Q: Part of this site is an exposed strand edge, whose backbone wants hydrogen-bonding partners. Beside it lie greasy and aromatic side chains, some basic ones, and a loop with polar backbone. What does that ask of a binder? The target is the AP complex subunit sigma from Mucorales, part of an adaptor family that helps sort cargo into vesicles; the binder is a 77-residue minibinder.
Target sequence: MSRSLLKLGTSSFARIYWHTTSTLLYDNSMIQFVLIVNRRGQTRFARYYTHMPDDCSAFELSIAQQCLVRKPGEALFLEIDTQTIVYRVYGPLYFIVGCDQGENVFAILELIQYCVELLDRYFEKVTELDLMCGLERVTILFDEVISGGHIVETDRERALAALAEL
Starting binder sequence: PQKIIVDPDNEEELKRQLRKAIKELKKLKEKVKKGEKVDAHVYIRLPGGEMLIVLDGGPSEDDVDFVIDVVEQILNQ

Computed backbone of the complex, before any changes:
């Protein structure tokens, strides 16, 4: 029995697709970090693409706490300092992306959905345990999609092919 | 699937249609609360693009709430 008992609920029953009239979505996006935390605010994955905080644990806890207290009907994003924080909940996990202020929130929500779908494809319904035990694989997947804070791979098959070579 | 269409000619009509869409989504949430399965497509044309939201496969109240939150975010911009 090697599979985790917890599911993210990623047989997605609410899927969002955004088609801009501009092809510059990825040119305008600067992703500063990606976080995955559980419902207790414990970090399960963290990747910083720009500069790291002096105290990553304190920063991550602060961001997680602001997302964890959010209720239905409140905004889908937070403005903190010079960043926009966009998040979405999948089962027991909060997927949190920090990006430059003024970025398209709906495009970031679609990015989160895309990353979850990739994780689900690779881990066959990704779980919290899969993240904890497979951090190397998770890091590689995110690095195929995001490089230097820019979204660089939007083709699902190409992103997953990189993992198959491991 | 139930189709909820937001395709306005102007910003005033956009807000009106978004409010109507939210009311329809809240009715869908009540159906889900009663144990009904729902299938819905929400289409929204905006000045900068278009959005399609798909609710299928037996969505939960939380799934419908997420969609309502998305539409409310567009309305409150």
């Amino acid at each position: 029995m090697s599979r985790s008992l917890l599911k993210l609920g990623t047989s997605s029953f609410a899927r969002i697709y955004w088609h801009t009239t501009s092809t510059l979505l990825y040119d305008n996006s600067m992703i500063q970090f990606v976080l995955i935390v559980n419902r207790r605010g414990q970090t399960r994955f963290a990747r910083y693409y720009t500069h790291m905080p002096d105290d990553c644990s304190a920063f991550e806890l602060s961001i997680a706490q602001q997302c964890l207290v959010r209720k239905p009907g409140e905004a889908l994003f937070l403005e903190i300092d010079t960043q926009t924080i966009v998040y979405r909940v999948y089962g027991p996990l909060y997927f949190i992306v920090g990006c430059d202020q003024g970025e398209n929130v709906f495009a970031i929500l679609e990015l989160i959905q895309y990353c979850v779908e990739l994780l689900d494809r690779y881990f066959e319904k990704v779980t919290e345990l899969d993240l904890m035990c497979g951090l190397e694989r998770v890091t590689i997947l995110f690095d195929e999609v995001i490089s230097g804070g820019h979204i660089v791979e939007t083709d699902r098959e190409r992103a997953l092919a990189a993992l198959a070579e491991l | 699937p139930q189709k909820i269409i937001v395709d306005p000619d102007n910003e005033e009509e956009l807000k009106r249609q978004l409010r109507k869409a939210i009311k329809e989504l809240k009715k869908l949430k009540e159906k889900v609360k009663k144990g009904e399965k729902v299938d819905a497509h929400v289409y929204i044309r905006l000045p900068g693009g278009e959005m399609l939201i798909v609710l299928d496969g037996g969505p939960s109240e939380d799934d419908v709430d997420f969609v309502i939150d998305v539409v409310e975010q567009i309305l409150n911009q």

A: It asks for two things at once: a strand that pairs with the target's edge, and side chains that cover the greasy patches without stranding charge or leaving polar groups unsatisfied. In the starting model, binder strand residues Glu50, Leu52 and Val54 pair through their backbones with target His19, Tyr17 and Arg15. A binder helix, roughly Asp63 to Ile74, lies over target Phe13, Ala14, Leu76 and Phe106. The structures here are modelled, and every verdict on binding comes from a computed judgement of the interface, not from an experiment.

Q: Start with E36K. Glu36 sits in a binder loop and has no steady contact with the target. Would this mutant bind the target less well than the working design?

A: No, it is predicted to bind about as well, so the working design stays as it is. Lys36 has no steady target contact either. Reversing a charge probably matters little where the side chain meets nothing on the target.

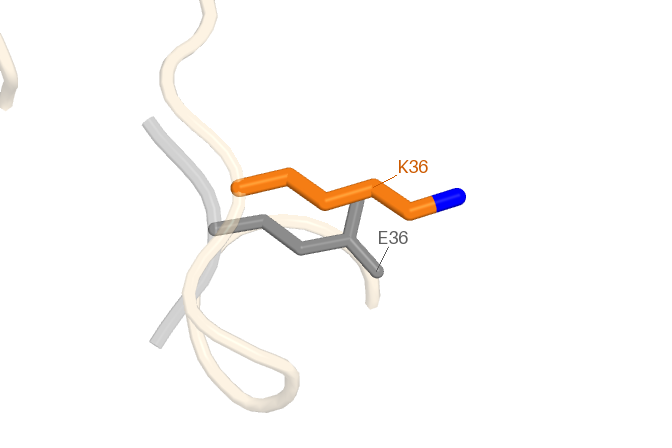
Close-up of E36K, with the old side chain in gray and the new one in orange; no target residue is close enough to be drawn. Throughout, dashed lines are the polar contacts of just the one model drawn; the description keeps to bonds found in a majority of the models.

Q: Next, D63F. Asp63 is on the binder's second helix, against target Phe13 and Ala14. What is the predicted consequence for target engagement?

A: Probably weaker engagement, so the mutation is not kept. The model no longer places the interface with confidence, so there are no new contacts to read. Phe might seem at home beside Phe13 and Ala14, so the old contacts don't explain the loss; the change from a small acid to a bulky ring may be what this spot tolerates poorly.

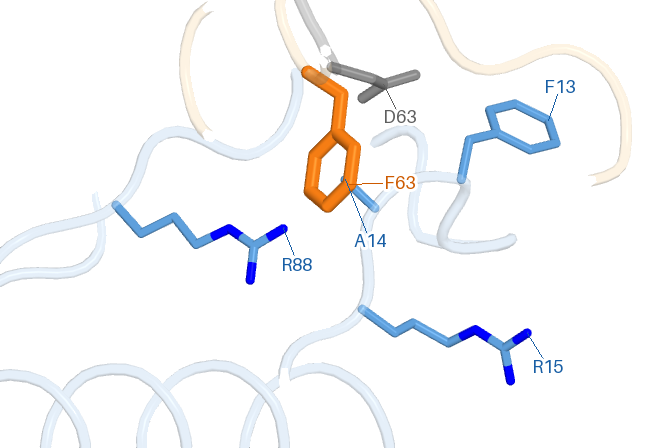
Close-up of D63F, laid onto the earlier design's pose, with target Phe13, Ala14, Arg15 and Arg88.

Q: Now a double mutant, L52H with I74V. Leu52, on the pairing strand, shares a backbone-to-backbone hydrogen bond with target Tyr17 and also rests its side chain there. Ile74, late in the helix, touches target Phe106. Do these mutations weaken or strengthen the binder's predicted grip?

A: They strengthen it, by a plain margin, and both are carried forward. His52 keeps the backbone bond to Tyr17 but loses the side-chain packing, while Val74 still touches Phe106. Elsewhere, binder Phe66 gains target Leu109. The two mutations arrive together, so neither can be given the credit, and the contacts alone don't settle the cause.

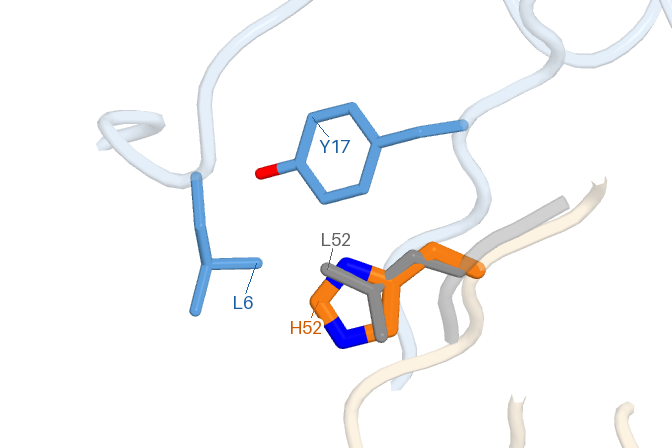
Close-up of L52H, with target Leu6 and Tyr17.

Q: Take Q73S. In the working design, Gln73 is on the helix and packs on target Phe77 and Phe106. Can this mutant out-bind the working design?

A: Yes, by a large predicted margin, and Ser73 joins the working design. Its side chain hydrogen-bonds to the backbone of target Leu76, and it packs on Ala75, Phe77 and Phe106. Around it, Leu46 gains Phe106, Phe66 trades Leu109 for Leu76, Glu72 gains Gly73, and Val70 loses Leu76. A likely reason is that Ser is small enough to sit close to the loop while still offering a polar group.

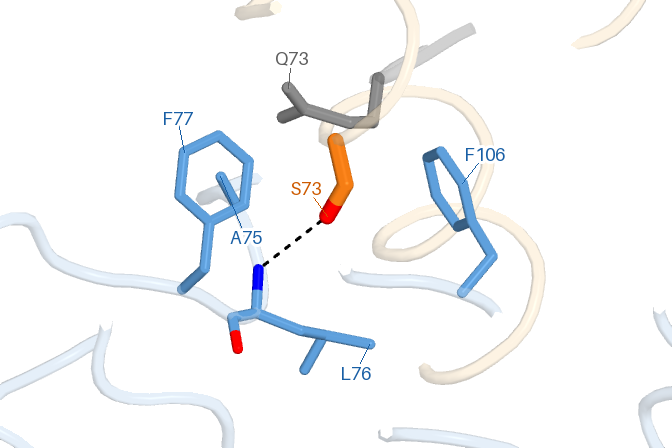
Close-up of Q73S, with target Ala75, Leu76, Phe77 and Phe106.

Q: Then D69G. Asp69, also on the helix, uses its side chain to hydrogen-bond to the backbone of target Gly73, and it packs on Leu76. Is this mutation an upgrade?

A: No, the prediction is a severe downgrade, and Asp69 stays. The interface is no longer modelled with confidence. Gly has no side chain with which to replace either contact, which probably accounts for at least part of the loss.

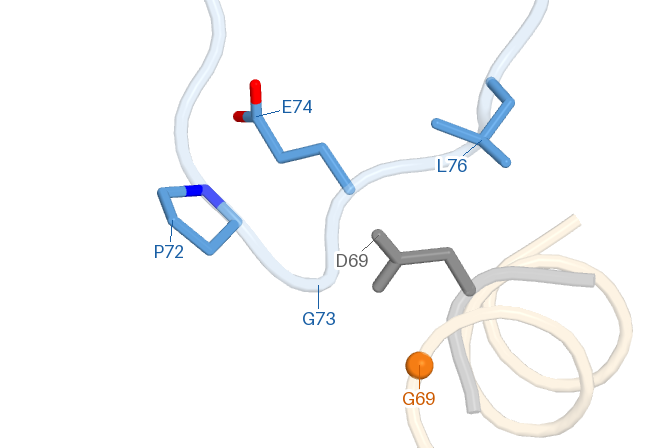
Close-up of D69G, with target Pro72, Gly73, Glu74 and Leu76.

Q: Another pair: H52L with S73K. His52 holds the backbone bond to target Tyr17. Ser73 bonds to the backbone of Leu76 and packs on Ala75, Phe77 and Phe106. Would this mutant bind less well than the working design?

A: Yes, far less well by prediction, and the working design is unchanged. Neither new residue has a contact that can be trusted. One plausible problem is a long, charged Lys set against two Phe rings, but the return to Leu52 comes with it, so the blame can't be divided.

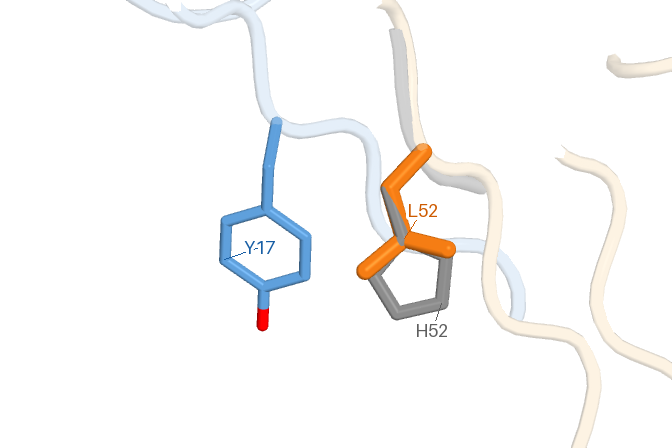
Close-up of H52L, laid onto the earlier design's pose, with target Tyr17.

Q: Keep H52L, but pair it with S73N. The same two residues are replaced, with the same contacts at stake, and Asn is polar, uncharged and shorter than Lys. What happens to target engagement?

A: It probably becomes much weaker, so His52 and Ser73 both remain. Again the model gives no dependable interface. Asn is still bulkier than Ser, which may matter in a close fit, but Leu52 is present here too. All that can be said is that both pairings fail in the predictions.

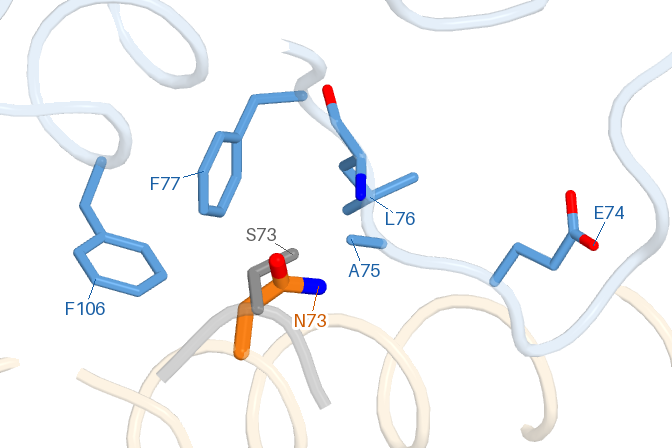
Close-up of S73N, with target Glu74, Ala75, Leu76, Phe77 and Phe106.

Q: Move to I53D. Ile53 is on the pairing strand and only grazes target Arg15 and Ile16. Does the mutation weaken or strengthen the predicted grip?

A: It weakens it drastically, and Ile53 is retained. No reliable contacts remain to describe. Arg15 might have seemed an inviting partner for an acid, but a charge next to greasy Ile16 is probably costly.

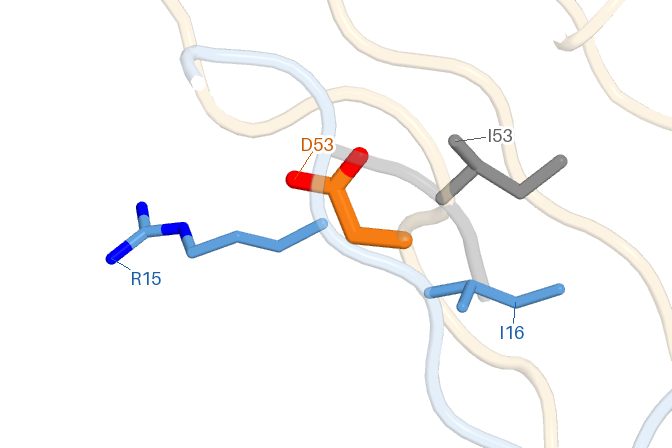
Close-up of I53D, laid onto the earlier design's pose, with target Arg15 and Ile16.

Q: On the same strand, E50Y. Glu50 shares a backbone-to-backbone hydrogen bond with target His19. Can the Tyr mutant out-bind the working design?

A: No, it is predicted to fall far short, and Glu50 stays. The model loses confidence in the interface. Any ordinary residue could in principle make that backbone bond, so the listed contact doesn't explain the result; the bulk of the Tyr ring is one possible cause.

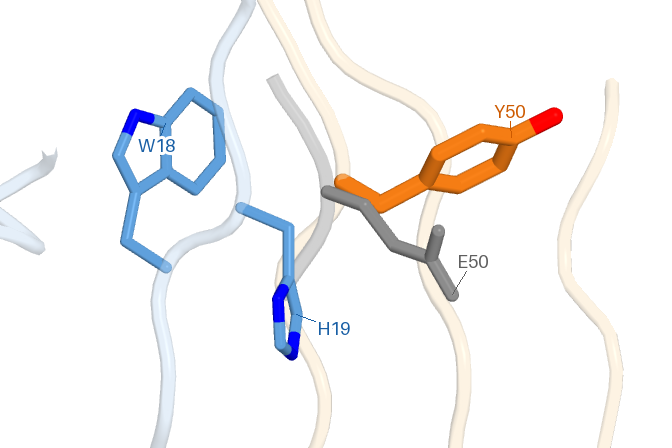
Close-up of E50Y, with target Trp18 and His19.

Q: Back to the helix, with D69F. Asp69 still bonds to the backbone of target Gly73 and packs on Leu76. Is Phe an upgrade here?

A: No, it is a steep downgrade in the prediction, and Asp69 stays. Phe69 does pack on Gly73, Glu74 and Leu76, but it has no polar group to replace the bond to Gly73. Val54 gains Arg15, while Leu46 loses Phe106, Met51 loses Ile16 and Asp63 loses Phe13. More greasy contact at this spot evidently doesn't make up for what goes, perhaps because the large ring disturbs its neighbours.

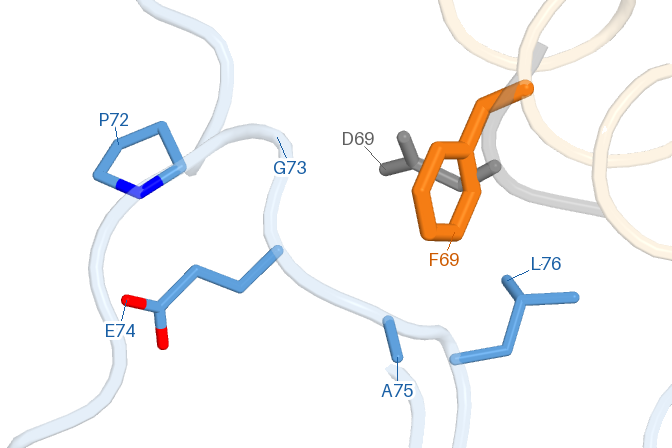
Close-up of D69F, with target Pro72, Gly73, Glu74, Ala75 and Leu76.

Q: F66M, then. Phe66, facing the target from the helix, covers Ala14, Leu76 and Arg88. Would the Met mutant bind less well than the working design?

A: Yes, much less well by prediction, and Phe66 is kept. Met66 touches Ala14, Ile16 and Arg88 but gives up Leu76. Val54 gains Arg15, but Met51 loses Ile16, Asp63 loses Phe13 and Val70 loses Phe106. Met is greasy too, so the difference probably lies in swapping a broad, rigid ring for a slim, flexible chain.

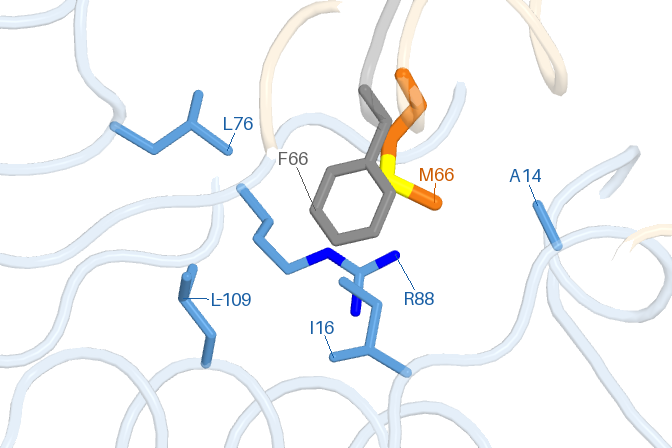
Close-up of F66M, with target Ala14, Ile16, Leu76, Arg88 and Leu109.

Q: Position 69 once more, as D69Y. Tyr has a ring like Phe but also a hydroxyl, which might stand in for Asp69's bond to the backbone of target Gly73. Asp69's packing on Leu76 is also at stake. What is the predicted effect on engagement?

A: Probably much weaker engagement, so the Asp stays. Tyr69 does bond to the Gly73 backbone, and it packs on Pro72 and Gly73, though no longer on Leu76. Ile53 gains Ile16, while Val70 loses Ile16, Glu72 loses Gly73 and Ser73 loses Ala75. Keeping that hydrogen bond is therefore not enough; the size of the ring is a likely part of the trouble.

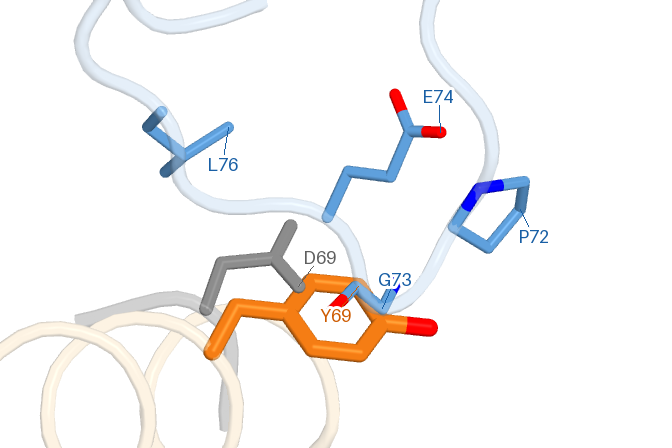
Close-up of D69Y, with target Pro72, Gly73, Glu74 and Leu76.

Q: Return to the strand with I53W. Ile53 grazes target Arg15 and Ile16, and Trp is far larger. Does this weaken or strengthen the predicted grip?

A: It weakens it, plainly, and Ile53 stays. The whole pose shifts. Trp53 packs on Ala14 and hydrogen-bonds to Glu110, Asp62 reaches Arg88 and Gln113, and Phe66 gains Leu109. In exchange, Leu46 loses Trp18, and Gly48 and Glu50 lose their backbone pairing with Thr21 and His19. Trp is probably too large to fit without displacing the strand.

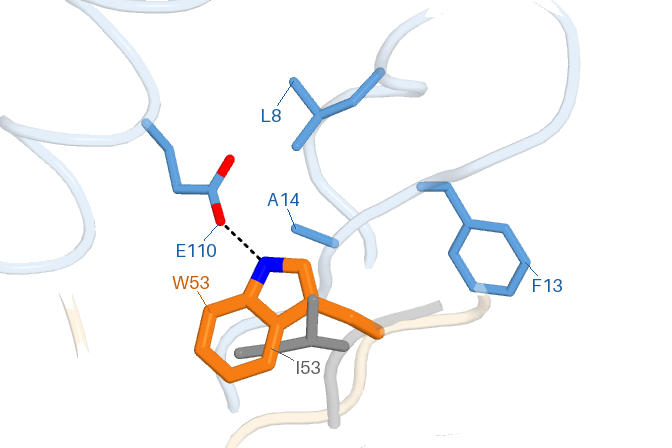
Close-up of I53W, with the old binder laid onto the new pose and target Leu8, Phe13, Ala14 and Glu110.

Q: Beside it, M51L. Met51 packs on target Ile16, Trp18 and Phe106. Can the Leu mutant out-bind the working design?

A: Yes, by a plain predicted margin, and Leu51 is carried forward. It touches the same three residues, while Asp63 gains hydrogen bonds to the Ser12 side chain and the Phe13 backbone. Leu is less flexible than Met, so it may give up less freedom in filling the same greasy pocket.

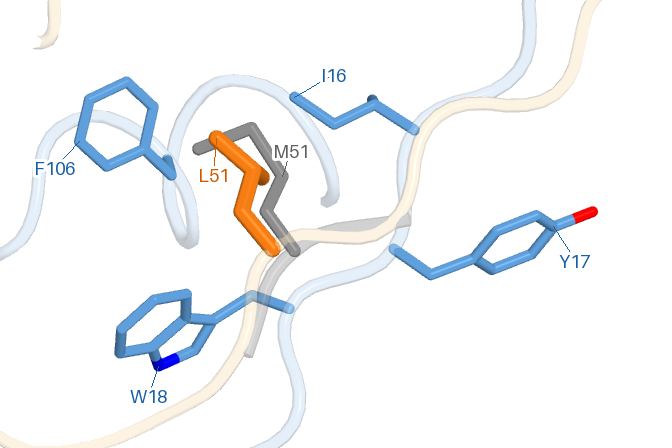
Close-up of M51L, with target Ile16, Tyr17, Trp18 and Phe106.

Q: V67I adds a single carbon. Val67, on the helix, only skims target Ala14. Is this mutation an upgrade?

A: No, the prediction is a downgrade, and Val67 stays. Ile67 packs properly on Ala14, yet Asp63 loses its bond to Ser12. The extra carbon may crowd the helix against the target.

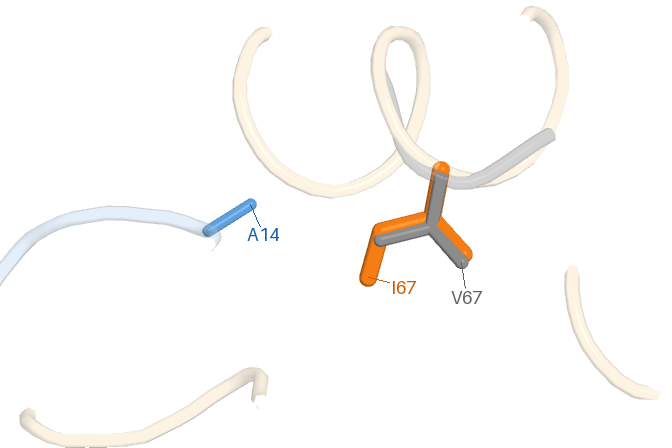
Close-up of V67I, with target Ala14.

Q: One more pair: G49S with V54M. Gly49 lightly brushes target residues Trp18 to Thr21. Val54 pairs backbone-to-backbone with Arg15 and packs on Tyr17. Would this mutant bind less well than the working design?

A: Yes, far less well by prediction, and neither mutation is kept. Ser49 packs on Trp18 and Thr20. Met54 keeps its backbone bond and touches both Arg15 and Tyr17, and Asp69 forms a salt bridge with Arg70. Against that, Leu46 loses Phe106, Gly48 loses its backbone bond to Thr20, and Asp63 loses Ser12. Added bulk along the strand may disturb its fit, but the two mutations can't be told apart.

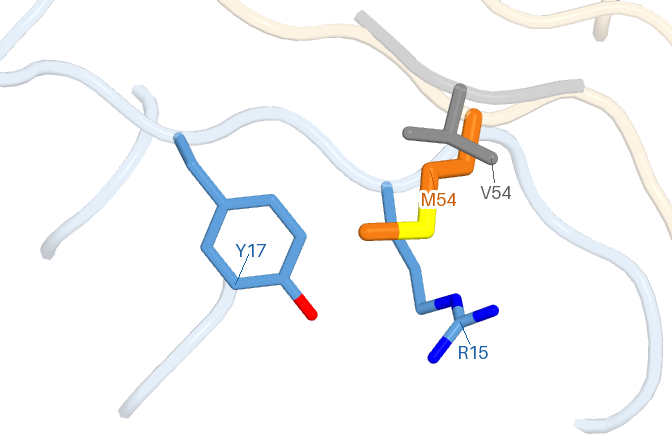
Close-up of V54M, with target Arg15 and Tyr17.

Q: Where does that leave the design?

A: The best design carries L52H, I74V, Q73S and M51L, and it is predicted to bind far better than the starting binder.
Final binder sequence: PQKIIVDPDNEEELKRQLRKAIKELKKLKEKVKKGEKVDAHVYIRLPGGELHIVLDGGPSEDDVDFVIDVVESVLNQ

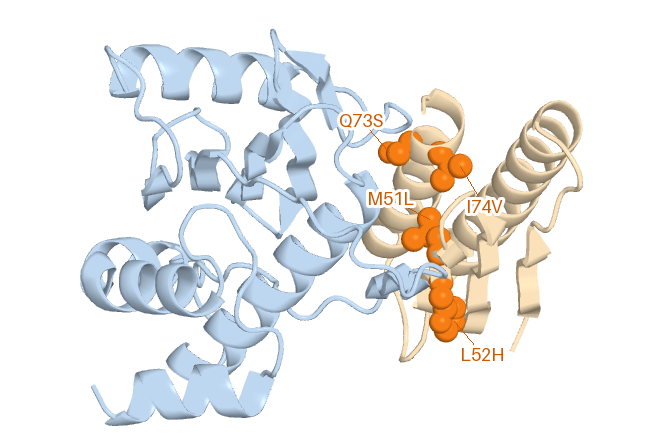
The whole final complex, with the target in pale blue, the binder in pale orange and the side chains that differ from the start as orange spheres.

Q: So what does this target want from a binder?

A: First, an undisturbed strand. Binder residues 48 to 56 pair with the target's edge from Phe13 to Thr21, and the predictions favor side chains there that leave the pairing alone. Glu50 is preferred to Tyr, and Ile53 to either a charged Asp or an oversized Trp. Gly49 and Val54 are best left as they are, though they were only changed together.

Second, well-shaped greasy contacts. Leu at 51 is favored over Met against Ile16, Trp18 and Phe106, and the broad ring of Phe66 over Met against Ala14, Leu76 and Arg88. Val67 should not grow, even by one carbon.

Third, small polar groups where the helix meets the target's loops. Asp69 is favored over Gly, Phe and Tyr, so neither an empty space nor a large ring serves there, even when the ring keeps the bond to Gly73. Asp63 is favored over Phe near Ser12 and Phe13. Ser73 is strongly favored over Gln beside Leu76; Lys and Asn also do badly there, but only alongside H52L.

Some doubt remains. His52 and Val74 came in together, so their separate worth is unknown, and position 36 appears not to matter. The broad lesson is to avoid judging a mutation by the contacts it adds: several mutants here gain contacts and are still predicted to bind less well, often as contacts elsewhere are lost.